A lysine sits in a loop at the edge of this binding site, offering a positive charge beside strands lined with valine, threonine and glycine. The target is the sulfite reductase [NADPH] flavoprotein alpha-component (CysJ) of Buchnera aphidicola subsp. Schizaphis graminum, and the binder is a nanobody. Every structure and change in binding described here is computed, not measured.

Target sequence: YKPAVATVLLNQKITGRNSTKDVHHIELDITNSNIVYTPGDALGVWYQNSSQLIKQILKLLSIRISDKVKVKDKIITIFEALKKNFELTTNTKHIIQKYTDVTQNKFLKKIISDNKKLNNYVKKTPLLKMIYDHPKKLSSQQLISILRPLKPRLYSISSSQSEMNDEVHITVGVVKKQISGTIHLGGSSSYLSQFLKIDDSVKIFVEEKSNFRLP

Starting nanobody: QVQLVESGGGMVQPGGSLRLSCAASGFTFSDYQMAWVRRAPGKGPEWVSEISGSGDSTSYADSVKGRFTISRDNAKNTLYLQMNSLKPEDTALYYCVKEYYEWGAGFYSWGQGTQVTVSS

Predicted starting complex, target first:
């Protein structure tokens, strides 16, 4: 695939007061992008982590927002690194193991030694909650060594290029998860629904569903 | 691969009725919430109605409540929308939509749509 940059034309909640769902319709301008799509294709979107989430994590780990880190071959601030390069909401067994190794946390050592406990912990404990429950001073480089790279999310395209030649439309459901009385938002769905505004730029690509070429 | 094929649209006079169908394949139909979404000319999409996988829970937009009925037949993998007392404002392309959750996000697969035109 080839990434392109699109501009937001519209971000509108389309579910009403009677729905249990929070669903947004998003229209993106793809003029001059060379993007071609057909109905049934998916749109990949590189989302960004919220500044609030980043600041909460950095505070709990005693990391200054302006600290520098090396990501691949670039030196950037830890804030910028977390905003665009790493998953901050999903917890995994790998992340828990790495955090335990870096922090030497006694409770987490017991969790990772028992596969049943680890499986349950992964299901119940998003990344922020683990850090909140078990804070530790870390270096910026230690933090990014624990984290997984950010991956784009795929959304079904709801428009037809024959009808709307210079636009692509997607539909995004907002997902909320309540843990210990705290609401945690999905990274991609919150980026697209809550933070993306008219005239913002979004990095995208088209994933072809399939073609009808027969041998 | 998920396939959603709508049918049953057409031209009808105000006050008339239509029944839309959506044939679903490529997934375990009864496991997923389904919805109807419509798109009127020159307007954005409107979430018309939704139904739980079992069919026990439904909801409707205010604009169609009391006139439209969503239903499903899980044995036939088919979603329905019964539309009564149709108004010119109901003219739109109607889409069958499958909801899918992964990694804390809601995803939607759309059919191609079926046109409903309410005109005298």
């Amino acid at each position: 695939y080839k990434p392109a940059v699109a501009t937001v034309l519209l971000n509108q909640k389309i579910t009403g007061r009677n729905s249990t769902k929070d669903v947004h319709h998003i229209e993106l301008d793809i003029t001059n992008s060379n993007i071609v799509y057909t109905p049934g294709d998916a749109l990949g979107v590189w989302y960004q982590n919220s500044s609030q989430l980043i600041k909460q994590i950095l505070k709990l780990l005693s990391i200054r927002i302006s600290d520098k880190v090396k990501v691949k071959d670039k030196i950037i601030t830890i804030f910028e690194a977390l905003k665009k390069n790493f998953e901050l909401t999903t917890n995994t067994k790998h992340i828990i193991q790495k955090y335990t190794d870096v922090t030497q946390n006694k409770f987490l050592k017991k969790i990772i030694s028992d596969n049943k406990k680890l499986n349950n912990y992964v299901k119940k404990t998003p990344l922020l909650k683990m850090i909140y429950d078990h804070p530790k001073k870390l270096s910026s480089q230690q933090l990014i060594s624990i984290l997984r790279p950010l991956k784009p999310r795929l959304y079904s395209i709801s428009s037809s290029q024959s009808e709307m030649n210079d636009e692509v439309h997607i539909t995004v459901g907002v997902v909320k998860k309540q843990i210990s009385g705290t609401i945690h938002l999905g990274g991609s769905s919150s980026y697209l629904s809550q933070f993306l505004k008219i005239d913002d730029s979004v990095k995208i690509f088209v994933e072809e569903k399939s073609n009808f070429r027969l041998p | 691969q998920v396939q959603l094929v709508e049918s049953g649209g057409g031209m009808v006079q105000p006050g008339g009725s239509l029944r839309l169908s959506c044939a679903a394949s490529g997934f375990t139909f009864s496991d997923y919430q389904m919805a109807w979404v419509r798109r009127a000319p020159g307007k954005g999409p409107e979430w018309v109605s939704e139904i739980s996988g079992s069919g026990d829970s439904t909801s409707y937009a205010d604009s169609v409540k009391g006139r439209f009925t969503i239903s499903r037949d899980n044995a036939k993998n088919t979603l329905y929308l019964q539309m009564n007392s149709l108004k010119p404002e109901d003219t739109a392309l109607y889409y069958c939509v499958k909801e899918y959750y992964e990694w804390g996000a809601g995803f939607y697969s759309w059919g191609q749509g079926t046109q409903v035109t309410v005109s005298s």

Residues are numbered sequentially along each chain, not by an antibody scheme. Each design is compared with its parent, the best design up to that point.

## Design 1: E50N+S109Q

In the starting binder, E50 in CDR2 hydrogen-bonds to the target's S19 and T20, while S109 in CDR3 only grazes target S156. E50N+S109Q is predicted to impair binding, so the parent stays.

No reliable bound structure emerges. Removing a negative charge near the target's lysine, K21, is a plausible cause, but the two edits cannot be separated.

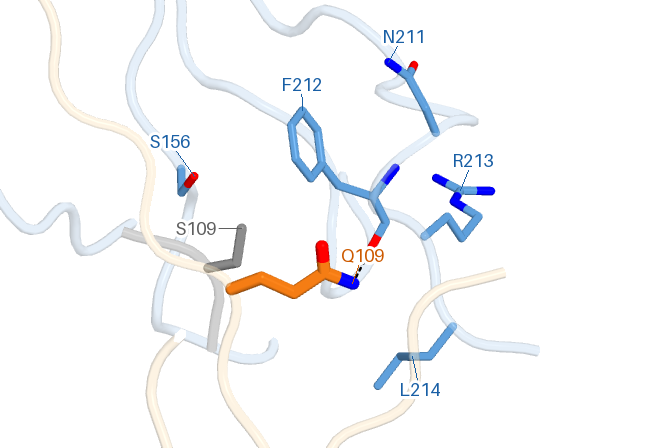
S109Q near target S156, F212 and L214, with the old side chain in gray, the new one in orange and target residues in blue. The close-ups each come from a single predicted structure, whose polar contacts are dashed; the text counts only contacts that most of the models share.

## Design 2: G104M+Y108L

Both edits fall in CDR3. Binder G104 brushes the target's V175, G186 and S189, while Y108 lies against V23, T171 and G173 and hydrogen-bonds through its backbone to S156. Predicted affinity is lower, and the edits are dropped.

Again the binder cannot be placed with confidence. Leucine may cover the strands less well than a flat ring, methionine may not fit where glycine did, or both.

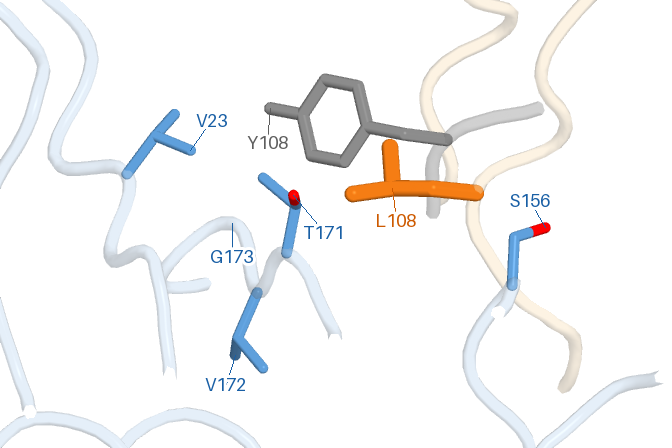
Y108L with target V23, S156, T171, V172 and G173.

## Design 3: E99W

E99, in the binder's CDR3, rests against target K21 and forms a salt bridge with it. With tryptophan here, predicted binding is about the same, and the parent is kept.

W99 contacts the target's K21, V23 and G173. The binder shifts, and its W47 stops packing against target I14. Added nonpolar contact may offset the lost charge pair.

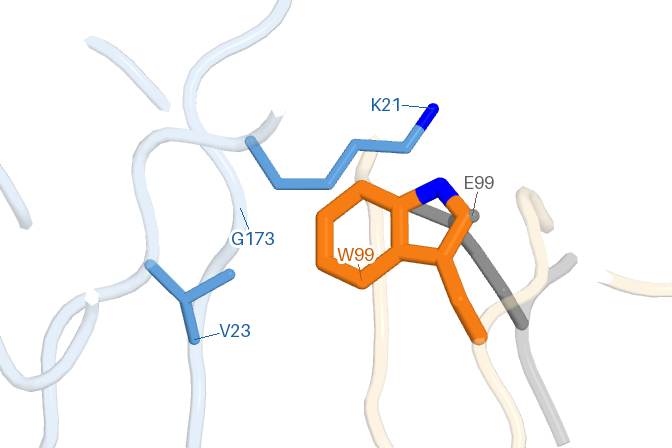
E99W with target K21, V23 and G173.

## Design 4: A105E+Y108F

Binder A105 makes only glancing contact with target G173 and V175, and Y108 covers the target's V23, T171 and G173. A105E+Y108F is a better predicted binder and becomes the parent.

E105 nestles against the target's G186 to S189 stretch, hydrogen-bonding to the backbone of G187, S188 and S189 and to the S189 side chain. Backbone NH groups at the start of a helix are natural partners for a carboxylate. F108 keeps the tyrosine's contacts and adds target V172, on a patch that seems to have little need for a hydroxyl. Either edit, or both, could account for the gain.

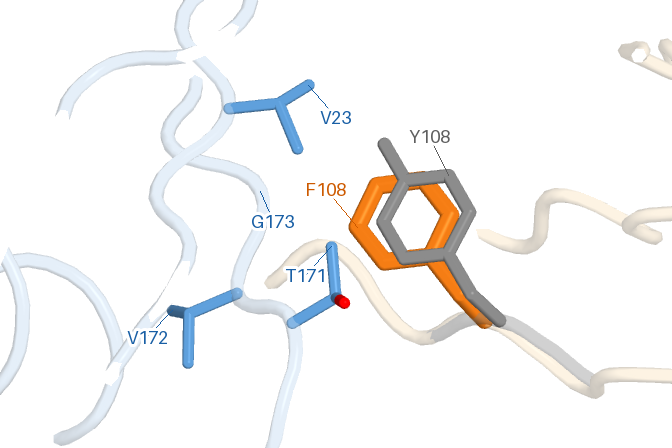
Y108F with target V23, T171, V172 and G173.

## Design 5: E105A+F108M

This design returns binder E105, with its hydrogen bonds to the target helix, to alanine, and replaces the F108 ring on the strands with methionine. Predicted affinity is far lower, and neither edit is kept.

There is no dependable pose to inspect. The starting design docks with alanine at 105, which casts suspicion on the flexible methionine, though the lost hydrogen bonds may contribute too.

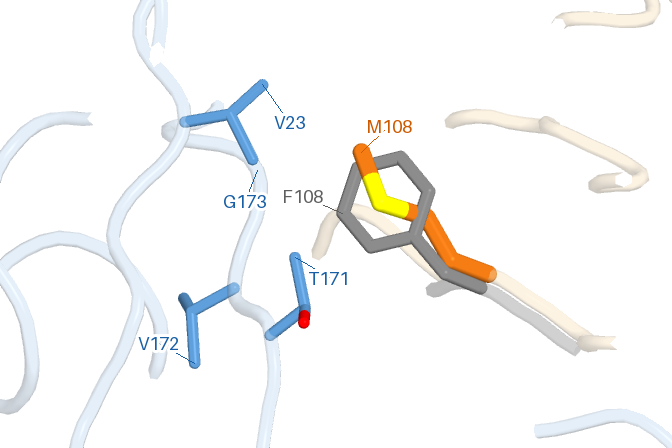
F108M with target V23, T171, V172 and G173.

## Design 6: Y100F

Y100 in the binder's CDR3 leans on target P215. Removing its hydroxyl leaves predicted affinity essentially unchanged, so the tyrosine stays.

F100 has no persistent contact with the target, and the salt bridge from binder E99 to target K21 also disappears. Neither interaction seems decisive.

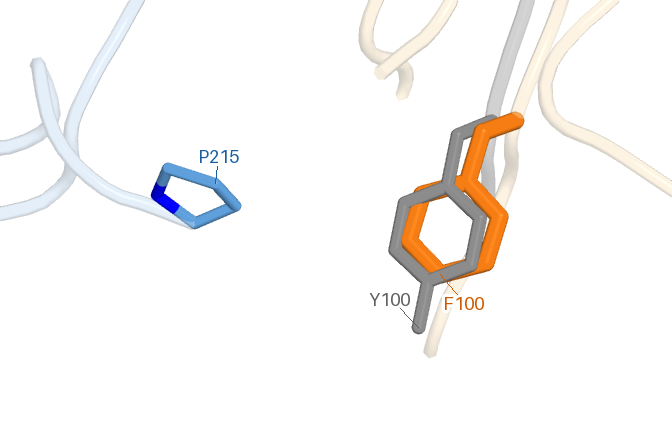
Y100F with target P215.

## Design 7: E50D

In the current parent, binder E50 lies against target K21. E50D keeps the charge and shortens the side chain by one carbon. It is predicted to improve binding greatly, and this design becomes the parent.

D50 still touches K21 and now forms a salt bridge with it. Elsewhere, binder W103 gains contact with target K177, and binder F107 with target L214. The shorter side chain probably places its carboxylate where the lysine can pair with it. That fits the poorer prediction for the design carrying asparagine, which is similar in size but uncharged.

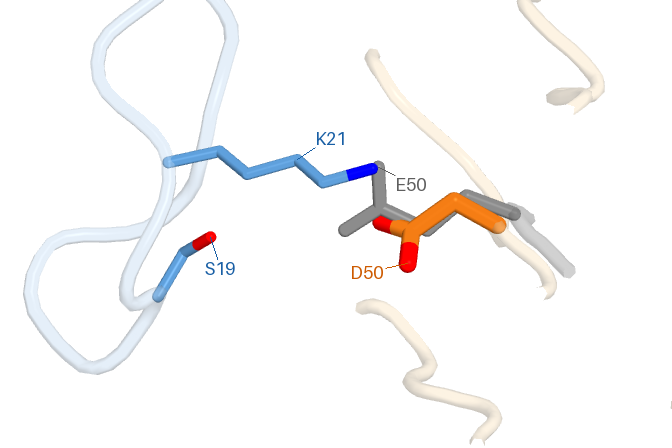
E50D with target S19 and K21.

## Design 8: G104I

The backbone of binder G104 now hydrogen-bonds to target S189. Isoleucine here makes a far poorer predicted binder, and the parent stands.

I104 only skims target K123. The binder shifts, losing the salt bridges from its D50 to target K21 and from its R39 to target E27. Glycine likely permits a close approach or a backbone turn that larger residues cannot manage, which would also fit the earlier design with methionine.

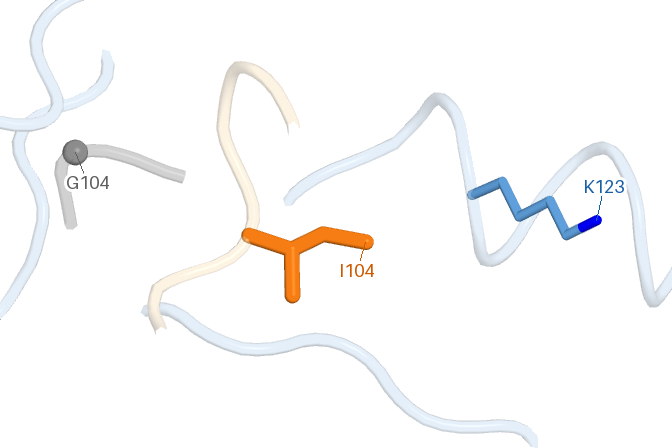
G104I with target K123, the old binder superimposed on the new pose.

## Design 9: F107L+S109F

Binder F107 sits against the target's Y155 and L214, while S109 lightly touches S156 and L214. Together the edits are predicted to impair binding, and they are set aside.

L107 keeps the same partners, and F109 packs against target F212 and L214. Farther away, contacts are lost between binder W103 and target K177, and between binder P45 and target I14. The local contacts do not explain the decline, and neither edit can be singled out.

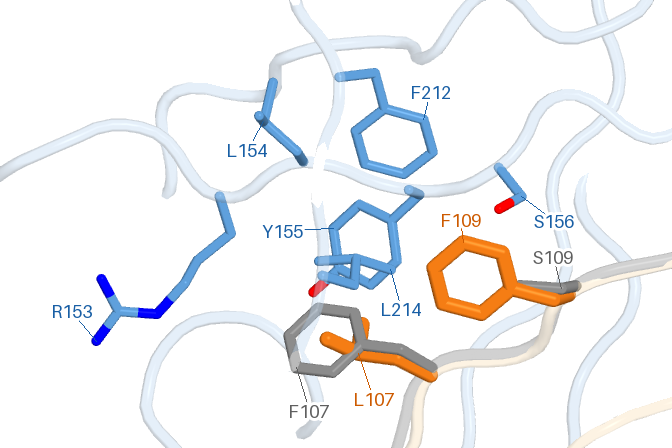
F107L+S109F with target R153, L154, Y155, S156, F212 and L214.

## Design 10: W103Y

W103 in the binder's CDR3 touches the target's P126, K177, I179 and H184. The tyrosine version is a comparable predicted binder and does not replace the parent.

Y103 keeps target P126, picks up T89 and T90, and hydrogen-bonds to the backbone of V122. Binder E105 trades some of its contacts for a salt bridge with target R153. This region appears to offer an aromatic ring more than one resting place.

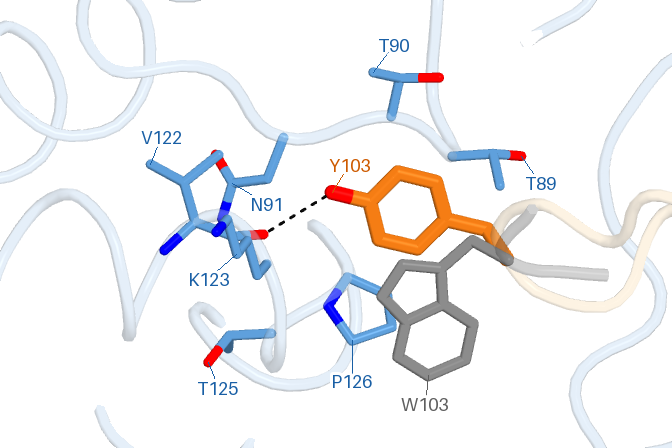
W103Y with target T89, T90, V122 and P126.

## Design 11: Q33D+F107Y

Q33 in the binder's CDR1 hydrogen-bonds to target K21, and F107 contacts target Y155 and L214. Predicted affinity is higher with Q33D+F107Y, and both edits go forward in the new parent.

D33 forms a salt bridge with K21, joining binder D50 and E99 around the lysine. Y107 retains the phenylalanine's partners, adds target R153 and L154, and hydrogen-bonds to R153. Both the charge pair and the added hydroxyl look helpful, but their shares are unknown.

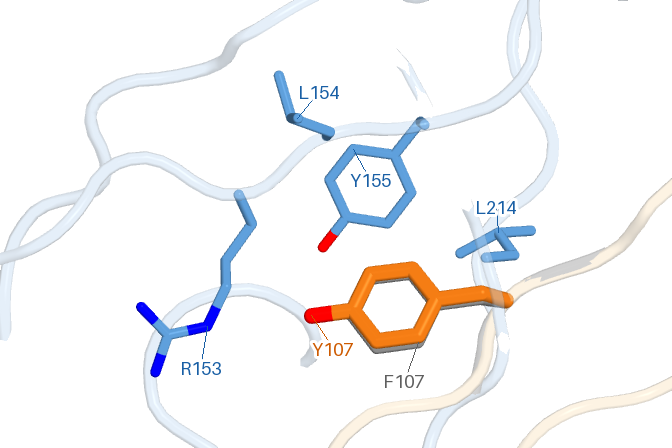
F107Y with target R153, L154, Y155 and L214.

## Design 12: E105G+F108Y

These edits remove the binder's E105 side chain, bonded to target G187, S188 and S189, and restore a hydroxyl to F108, which lies over target V23 and T171 to G173. They are predicted to impair binding severely, so the parent is unchanged.

G105 makes only faint contacts. Y108 stays on the strands and hydrogen-bonds to the target's G173 backbone, but leaves V23. The binder shifts, and its D50 loses the salt bridge to K21. Losing the glutamate's anchor and loosening the loop is a likely cause, although the tyrosine may share the blame.

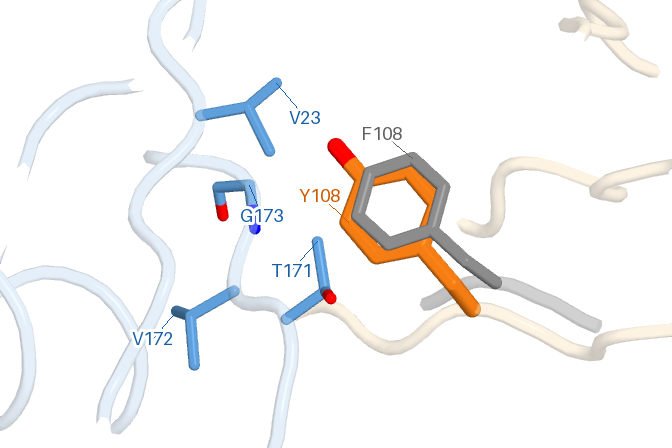
F108Y with target V23, T171, V172 and G173.

## Design 13: E105W+Y107M

Here tryptophan replaces binder E105 at the start of the target helix, and methionine replaces Y107 beside target R153, L154, Y155 and L214. Predicted binding holds about level, and the parent is retained.

W105 takes over much of the tyrosine's territory, lying against target R153, L154, Y155 and P215 and hydrogen-bonding to the L154 backbone. M107 touches target Y155, L214 and P215. This packing may compensate for the glutamate's lost hydrogen bonds.

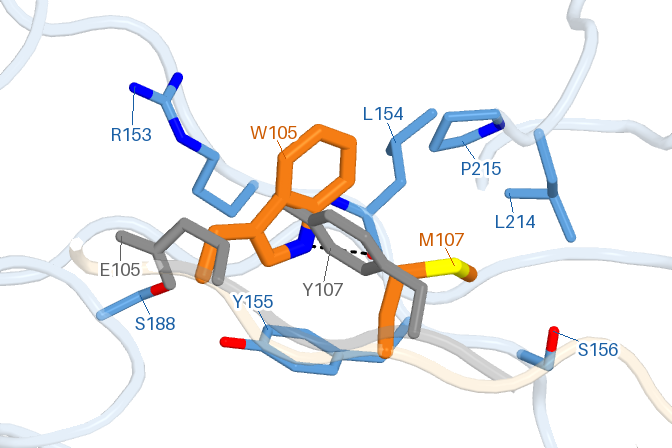
E105W+Y107M with target R153, L154, Y155, S188, L214 and P215.

## Design 14: F108E

The ring of binder F108 covers the target's V23, T171, V172 and G173. With glutamate in its place, predicted affinity is far lower, and the edit is discarded.

No trustworthy pose results. Burying a charge on this largely nonpolar patch is probably costly, as is losing the ring. The designs with leucine or methionine here point the same way, though each carries a second edit.

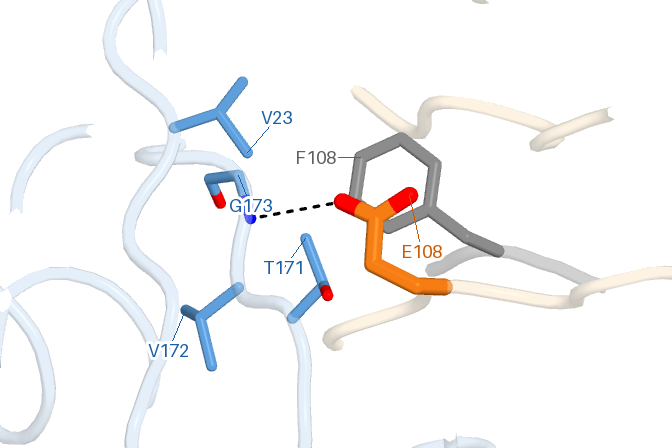
F108E with target V23, T171, V172 and G173.

## What the target wants

The best predicted binder is design 11, which differs from the start by Q33D+E50D+A105E+F107Y+Y108F and has far higher predicted affinity.

Final nanobody: QVQLVESGGGMVQPGGSLRLSCAASGFTFSDYDMAWVRRAPGKGPEWVSDISGSGDSTSYADSVKGRFTISRDNAKNTLYLQMNSLKPEDTALYYCVKEYYEWGEGYFSWGQGTQVTVSS

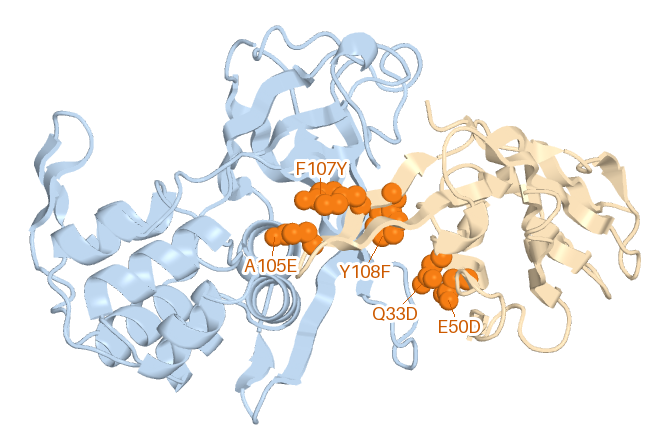
The final complex, with the target in pale blue, the binder in pale orange and the side chains that differ from the start as orange spheres.

The predictions favor negative charge around target K21. Aspartate at binder position 50 has the clearest support, since it gives a large gain on its own. D33 and E99 complete the cluster, although 99 also accepts tryptophan.

In CDR3, they favor an aromatic ring at 108 over the target's V23 and T171 to G173, with phenylalanine in the best designs. They also favor glycine at 104, glutamate at 105 to meet the backbone of target G187 to S189, and tyrosine at 107 beside target R153. Tryptophan at 105 with methionine at 107 is a comparable alternative, and positions 100 and 103 tolerate the aromatic swaps tried. The binder's framework residues P45, W47 and W110 add packing but are never varied.

The changes to avoid, by these predictions, are a bulky residue at 104 and a charged or non-aromatic one at 108. Removing the charge at 50, shrinking 105 to alanine or glycine, and combining L107 with F109 also look unfavorable, though that evidence comes only from paired edits.